Biochemist: A phenylalanine sits within the Cys-Pro-Phe-Cys motif of our target, DSBA oxidoreductase from Planomonospora.

The target sequence: MKLEVYLDYMCPFCGRFEQANSTELDRLVAGGTVRLELYPLAFLDRMSSGSQYSTRTANAIATVADRAPGALPAFNTALFAHQPAEGSSGLSDDEIAALARNAGVPQDVADAFTDRLFQPWVETSTAAVFKTGIEGTPTVKINGELFTGDLYTAGPLTAAVTAAKGKWTKYGAALFG

The starting minibinder, 71 residues long: GSKKRVKEIFEMAKEIAEDGAEITKVELEVYYETDEYVNGVIFFKYEDGTEPALVQRLSLEDYEEILKLVN

What kind of evidence do we have?

Structural biologist: All structures and binding effects here are computed, and only experiments could confirm them. The starting design has no reliably predicted placement on the target.

Biochemist: What does Tyr31Ile/Tyr32Glu/Gly40Phe/Val55Met do to the binder?

Structural biologist: It ranks lower. Two aromatic rings leave strand 1, a loop glycine becomes bulky, and a strand 4 side chain lengthens. Neither version docks convincingly, so contacts cannot explain the drop. The start remains the parent sequence.

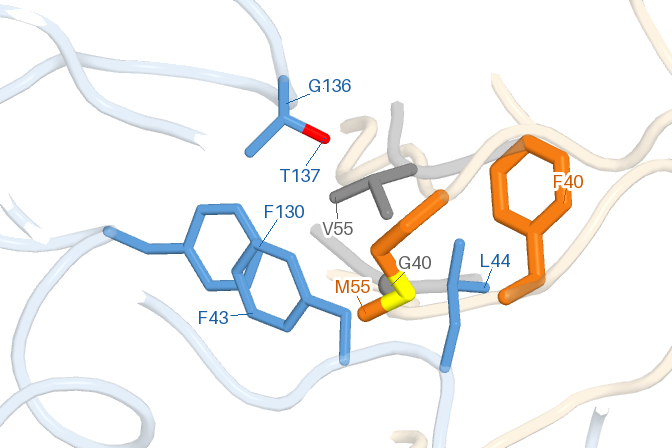
Val55Met and Gly40Phe near target Phe43, Leu44 and Phe130, with old side chains gray, new ones orange and target residues blue. Here and below, any dashes link polar atoms that lie close in one sampled model; the text follows the consensus of the predictions, so the two can differ.

Biochemist: And Glu15Asp, in helix 1?

Structural biologist: The ranking is essentially unchanged. The side chain shortens but keeps its charge, the placement stays uncertain, and Glu15 is retained.

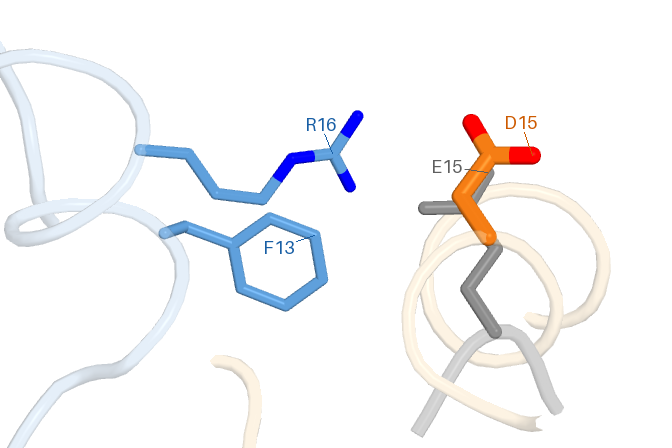
Glu15Asp with target Phe13 and Arg16.

Biochemist: What about Phe43Tyr/Gln56Arg?

Structural biologist: The modelled interface improves, and a credible complex emerges. Binder Tyr43, on strand 3, rests against target Arg46 and Met47, while Arg56, on strand 4, hydrogen-bonds to the backbone of target Thr137. Both add hydrogen-bonding capacity, though neither can be credited separately. The pair enters the parent sequence.

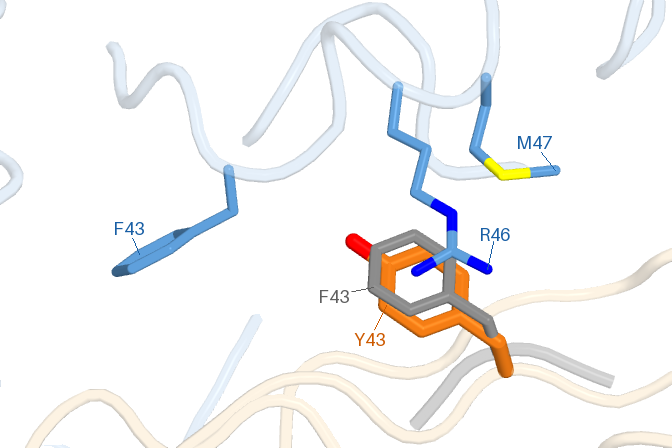
Phe43Tyr with target Phe43, Arg46 and Met47.

Biochemist: How does Tyr32Phe/Arg57Val fare?

Structural biologist: It ranks far lower, and the docking becomes unreliable. In the parent sequence, Tyr32 lies against target Phe130 and Lys131. Arg57 engages target Glu135 through packing, a salt bridge and a hydrogen bond between backbones. Valine cannot form that salt bridge, but the missing tyrosine hydroxyl may also matter.

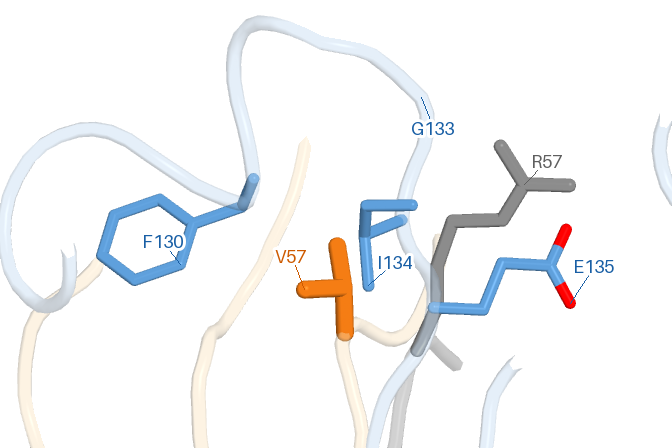
Arg57Val with target Phe130, Ile134 and Glu135.

Biochemist: And Arg57Trp alone?

Structural biologist: This is predicted to diminish binding sharply, leaving no trustworthy arrangement. Tryptophan offers a broad surface but no charge for target Glu135. Together with the valine trial, this suggests that the position needs a flexible, positive side chain. Arg57 stays.

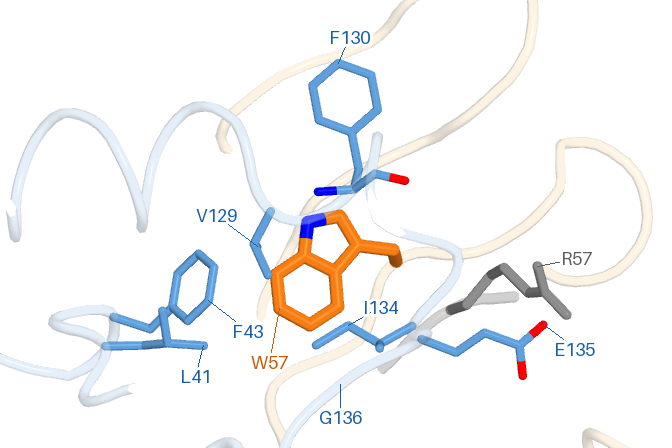
Arg57Trp with target Phe130, Ile134, Glu135 and Gly136.

Biochemist: What happens with Ile16Leu/Tyr31Trp/Asn39Asp/Leu54Phe?

Structural biologist: The modelled interface deteriorates badly, and the binder's position is again uncertain. All four original residues touch target aromatics: Ile16 meets Phe13 along with Pro12, Tyr31 meets Phe43 and Phe130, Asn39 meets Phe130, and Leu54 meets Phe13. Larger rings, altered branching or the new charge could each disturb that fit.

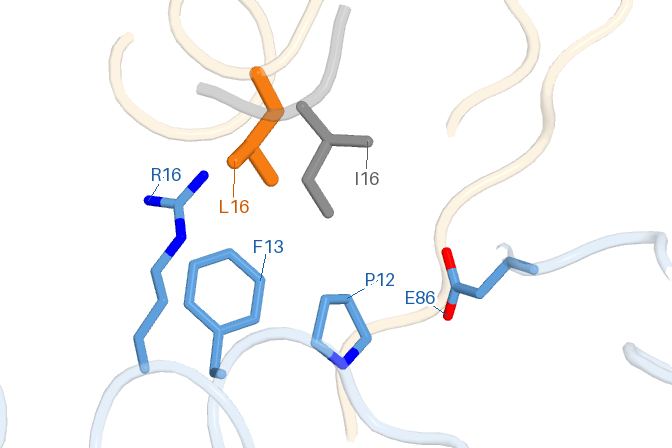
Ile16Leu, with the variant overlaid on the parent sequence's pose, near target Pro12 and Phe13.

Biochemist: What does Asn39Gln do, on strand 2?

Structural biologist: The modelled interaction gets much weaker, with no dependable docking. Asn39 sits against target Phe130, and glutamine carries the same amide one carbon farther out. I infer that there is little room for the extra length.

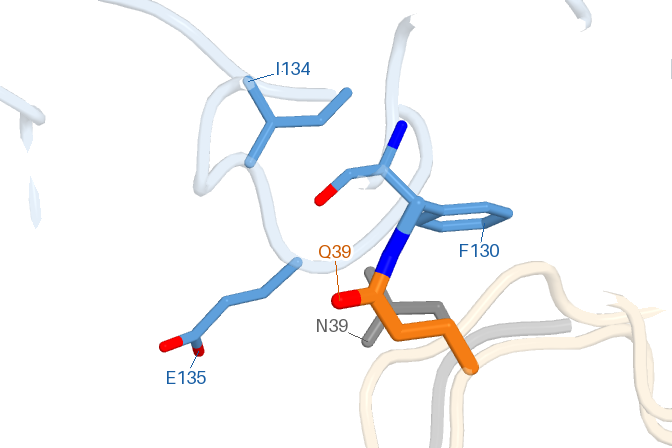
Asn39Gln with target Phe130, Ile134 and Glu135.

Biochemist: And Asn39Ser?

Structural biologist: That substitution is predicted to boost binding greatly. Serine keeps the contact with target Phe130, and binder Arg57 now reaches the ring too. A smaller side chain plausibly lets its neighbours settle around the phenylalanine, which also fits the glutamine result. Ser39 joins the parent sequence.

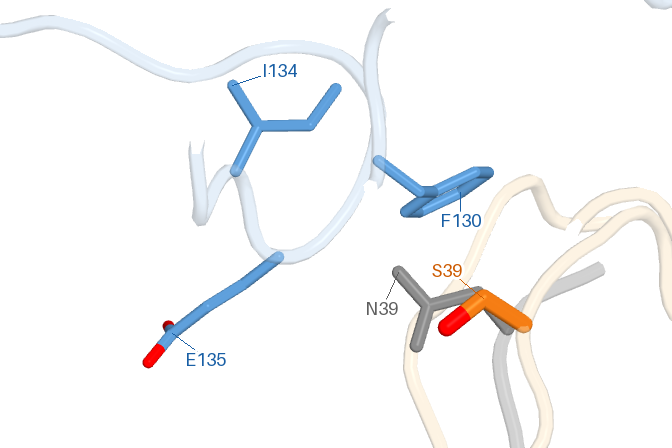
Asn39Ser with target Phe130, Ile134 and Glu135.

Biochemist: Where does Ile16His/Ser39Asn/Pro52Ser/Leu60Lys land?

Structural biologist: Lower than the parent sequence. His16 keeps target Pro12 and hydrogen-bonds to target Glu86, but loses Phe13. With Asn39 back, Arg57 leaves target Phe130. Ser52 only grazes the target, and position 60 makes no lasting contact. Binder Glu51 gains target Arg46 and Met47, and Ala53 gains a backbone hydrogen bond to Glu86, yet these apparently cannot offset the lost aromatic packing.

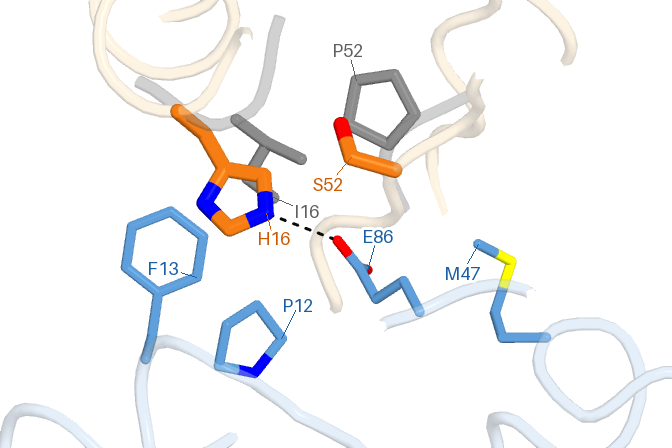
Ile16His and Pro52Ser with target Pro12, Phe13, Met47 and Glu86.

Biochemist: What about Tyr31Ile/Ser39Asp?

Structural biologist: The modelled interface deteriorates markedly. Tyr31 spans target Phe43, Thr126 and Phe130, whereas isoleucine reaches only Phe43. Asp39 still touches Phe130, placing a charge against a nonpolar ring. Binder Tyr32 loses target Phe130 and Lys131, and Val41 loses target Phe43. New contacts, from binder Met12 to target Tyr152 and from Arg57 to the Phe130 backbone, do not compensate. Either substitution could be responsible.

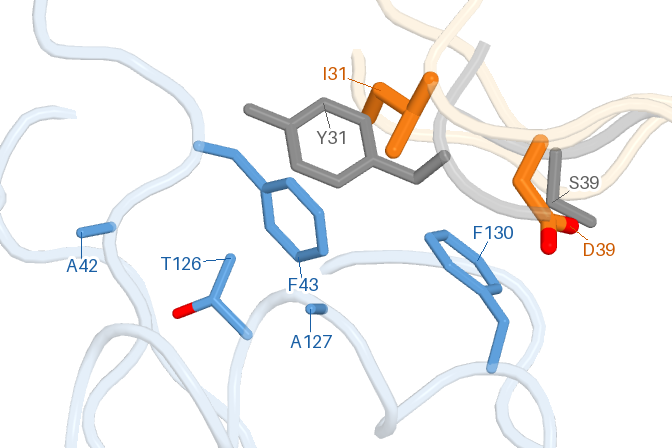
Tyr31Ile and Ser39Asp with target Phe43, Thr126 and Phe130.

Biochemist: And Ile16Tyr by itself?

Structural biologist: It ranks far lower. Tyrosine touches target Pro12 and Phe13 just as isoleucine does, so the contacts do not explain the loss. Perhaps this spot prefers isoleucine's particular shape to a ring. The parent sequence keeps Ile16.

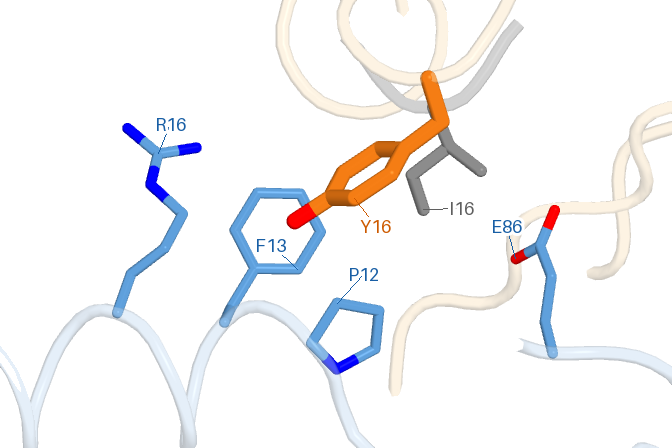
Ile16Tyr with target Pro12 and Phe13.

Biochemist: What is the effect of Pro52Lys, on strand 4?

Structural biologist: The modelled interaction gets stronger. Proline merely brushes target Glu86, while lysine hydrogen-bonds to its backbone. Binder Glu51 also gains a salt bridge with target Arg46 and contact with Met47, although binder Lys45 now lies near the like-charged Arg46. Glu51 makes the same gains in the Ser52 variant, so removing proline may free the strand to adjust. Lys52 is carried forward.

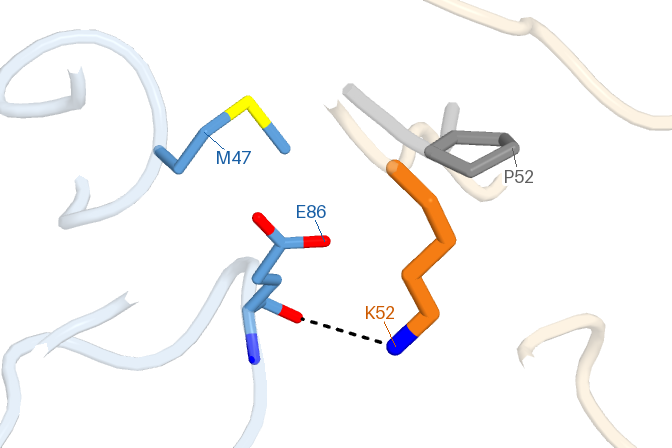
Pro52Lys with target Met47 and Glu86.

Biochemist: And Asp62Glu, in helix 2?

Structural biologist: Predicted binding is about the same. Neither acid has steady contact with the target. Binder Arg57 picks up a hydrogen bond to the backbone of target Gly133 without evident benefit, and Asp62 stays.

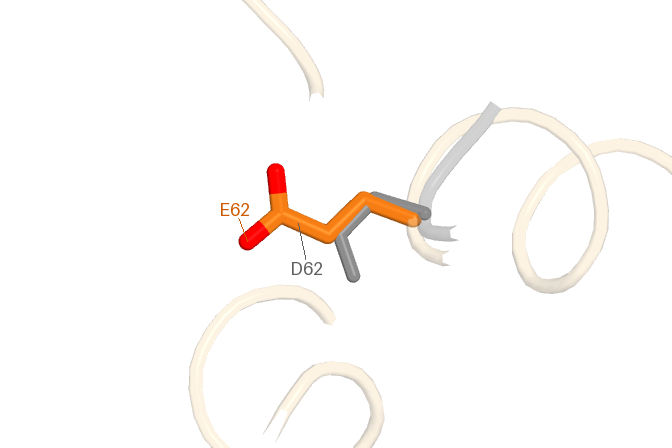
Asp62Glu, with no target residue close enough to draw.

Biochemist: How does Lys4Glu/Leu28Val/Ile66Leu/Leu69Ala compare?

Structural biologist: It ranks higher. These positions lie in helix 1, strand 1 and helix 2, and none consistently touches the target before or after. Changes in the binder's internal packing or overall charge might contribute, but contacts give no explanation. All four pass into the parent sequence.

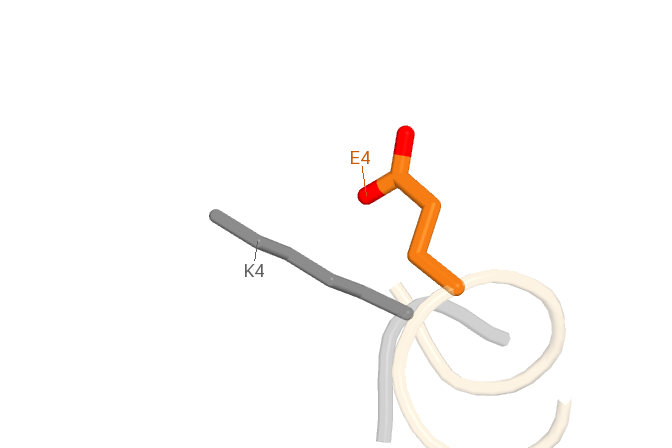
Lys4Glu, with no target residue near enough to be shown.

Biochemist: What does Ile23Pro/Lys45His do?

Structural biologist: The modelled interface holds roughly level. Loop position 23 stays clear of the target. On strand 3, histidine replaces the lysine near target Arg46 and makes only glancing contact. Easing that repulsion brings no net gain in this pairing, so neither substitution is kept.

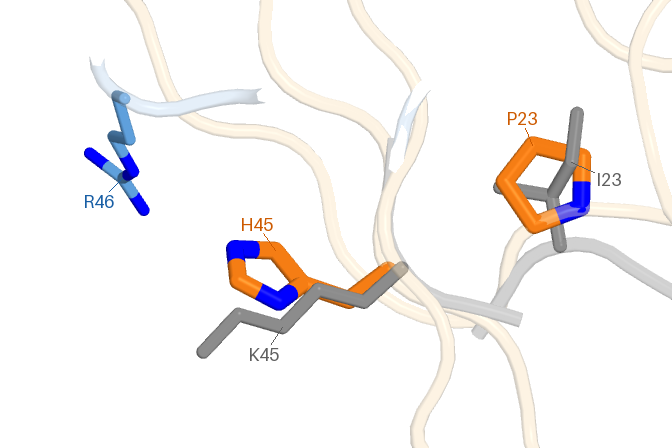
Lys45His and Ile23Pro with target Arg46.

Biochemist: And Glu15Asp/Ile16Val/Glu27Met/Gly40Ala?

Structural biologist: This set is predicted to diminish binding severely, and the complex becomes ill-defined. Binder Glu15 and Glu27 form salt bridges with target Arg16 and Arg46, respectively; aspartate shortens the first side chain and methionine removes the second charge. Valine offers target Pro12 and Phe13 less surface, and alanine adds bulk where Gly40 skims target Phe130. The earlier neutral Glu15Asp trial says little here, since that parent sequence had no settled interface.

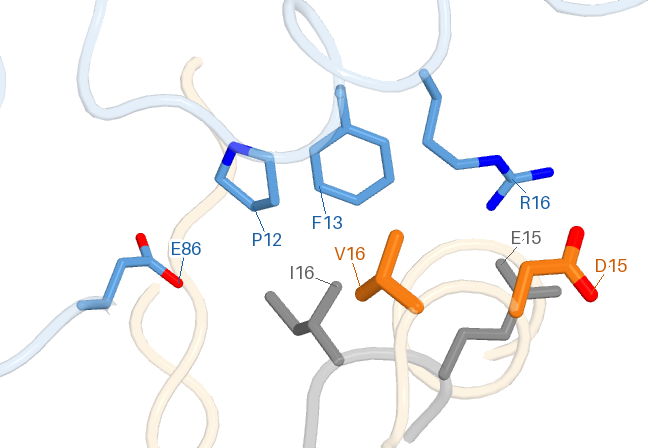
Ile16Val and Glu15Asp with target Pro12, Phe13 and Arg16.

Biochemist: What about Glu15Phe/Glu51Asp/Val55Lys/Arg56Tyr?

Structural biologist: The modelled interaction gets far weaker, with no convincing placement. Binder Val55 nestles among target Phe43, Leu44, Phe130, Gly136 and Thr137, and shares a backbone hydrogen bond with Thr137. Lysine would probably bury a charge there. However, the other substitutions remove the charge facing target Arg16, shorten the acid facing Arg46 and replace the arginine bonded to Thr137, so the cause is unresolved.

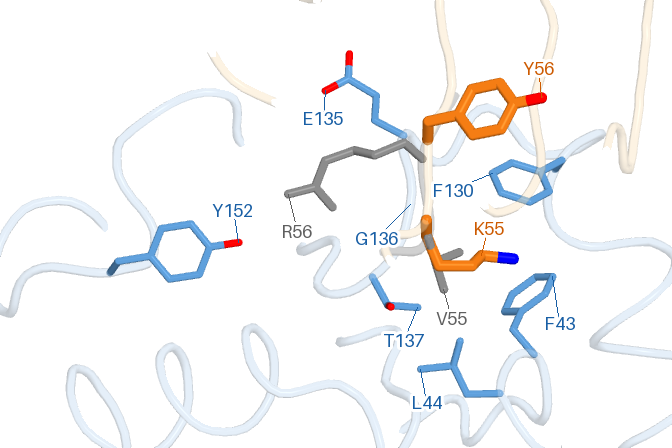
Val55Lys and Arg56Tyr, with the variant superimposed on the parent sequence's pose, near target Phe43, Leu44, Phe130 and Thr137.

Biochemist: How does Tyr43Phe/Thr50Lys/Lys52Ser/Arg56Gln fare?

Structural biologist: The modelled interface deteriorates. Binder Phe43 keeps tyrosine's contacts with target Arg46 and Met47, and position 50 has no steady partner either way. Ser52 loses the hydrogen bond to the target Glu86 backbone. Gln56 loses the one to target Thr137, only skimming Glu135 and Gly136, and Val55's backbone bond to Thr137 also disappears. Those missing bonds plausibly account for the decline, and the parent sequence stands.

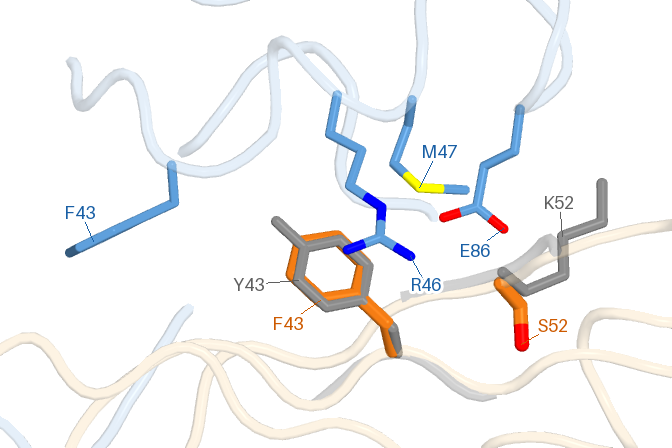
Tyr43Phe and Lys52Ser with target Arg46, Met47 and Glu86.

Biochemist: Which design is best overall?

Structural biologist: The one carrying Lys4Glu/Leu28Val/Asn39Ser/Phe43Tyr/Pro52Lys/Gln56Arg/Ile66Leu/Leu69Ala. It ranks far higher than the start, and its interface is predicted with confidence.

Its sequence: GSKERVKEIFEMAKEIAEDGAEITKVEVEVYYETDEYVSGVIYFKYEDGTEKALVRRLSLEDYEELLKAVN

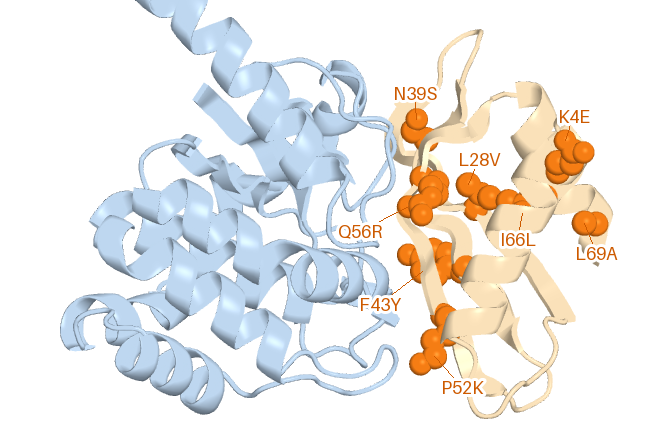
The whole final complex, with the target pale blue, the binder pale orange and side chains that differ from the start as orange spheres.

Biochemist: So what does this target want from a binder?

Structural biologist: The predictions favor close packing around its phenylalanines. Target Phe130 is met by aromatic Tyr31 and Tyr32, a small, uncharged Ser39 and a compact, nonpolar Val55. Tyr31 and Val55 also cover target Phe43, alongside Val41. Target Phe13 takes the nonpolar Met12, Ile16 and Leu54, and binder Tyr43 lies against target Arg46 and Met47.

Around that core, they favor complementary charges: binder Glu15 for target Arg16, Glu27 and Glu51 for Arg46, and Arg57 for Glu135. Strand 4 supplies hydrogen bonds, from Val55 and Arg57 backbones to target Thr137 and Glu135, and from the long, basic Lys52 and Arg56 to the backbones of Glu86 and Thr137.

Single substitutions argue against an amide side chain at binder position 39, tyrosine at 16, tryptophan at 57 and proline at 52. Combined trials suggest, less firmly, avoiding a charge at 39 or 55, the loss of Tyr31's ring, and shortening or removing the acids that face the target's arginines.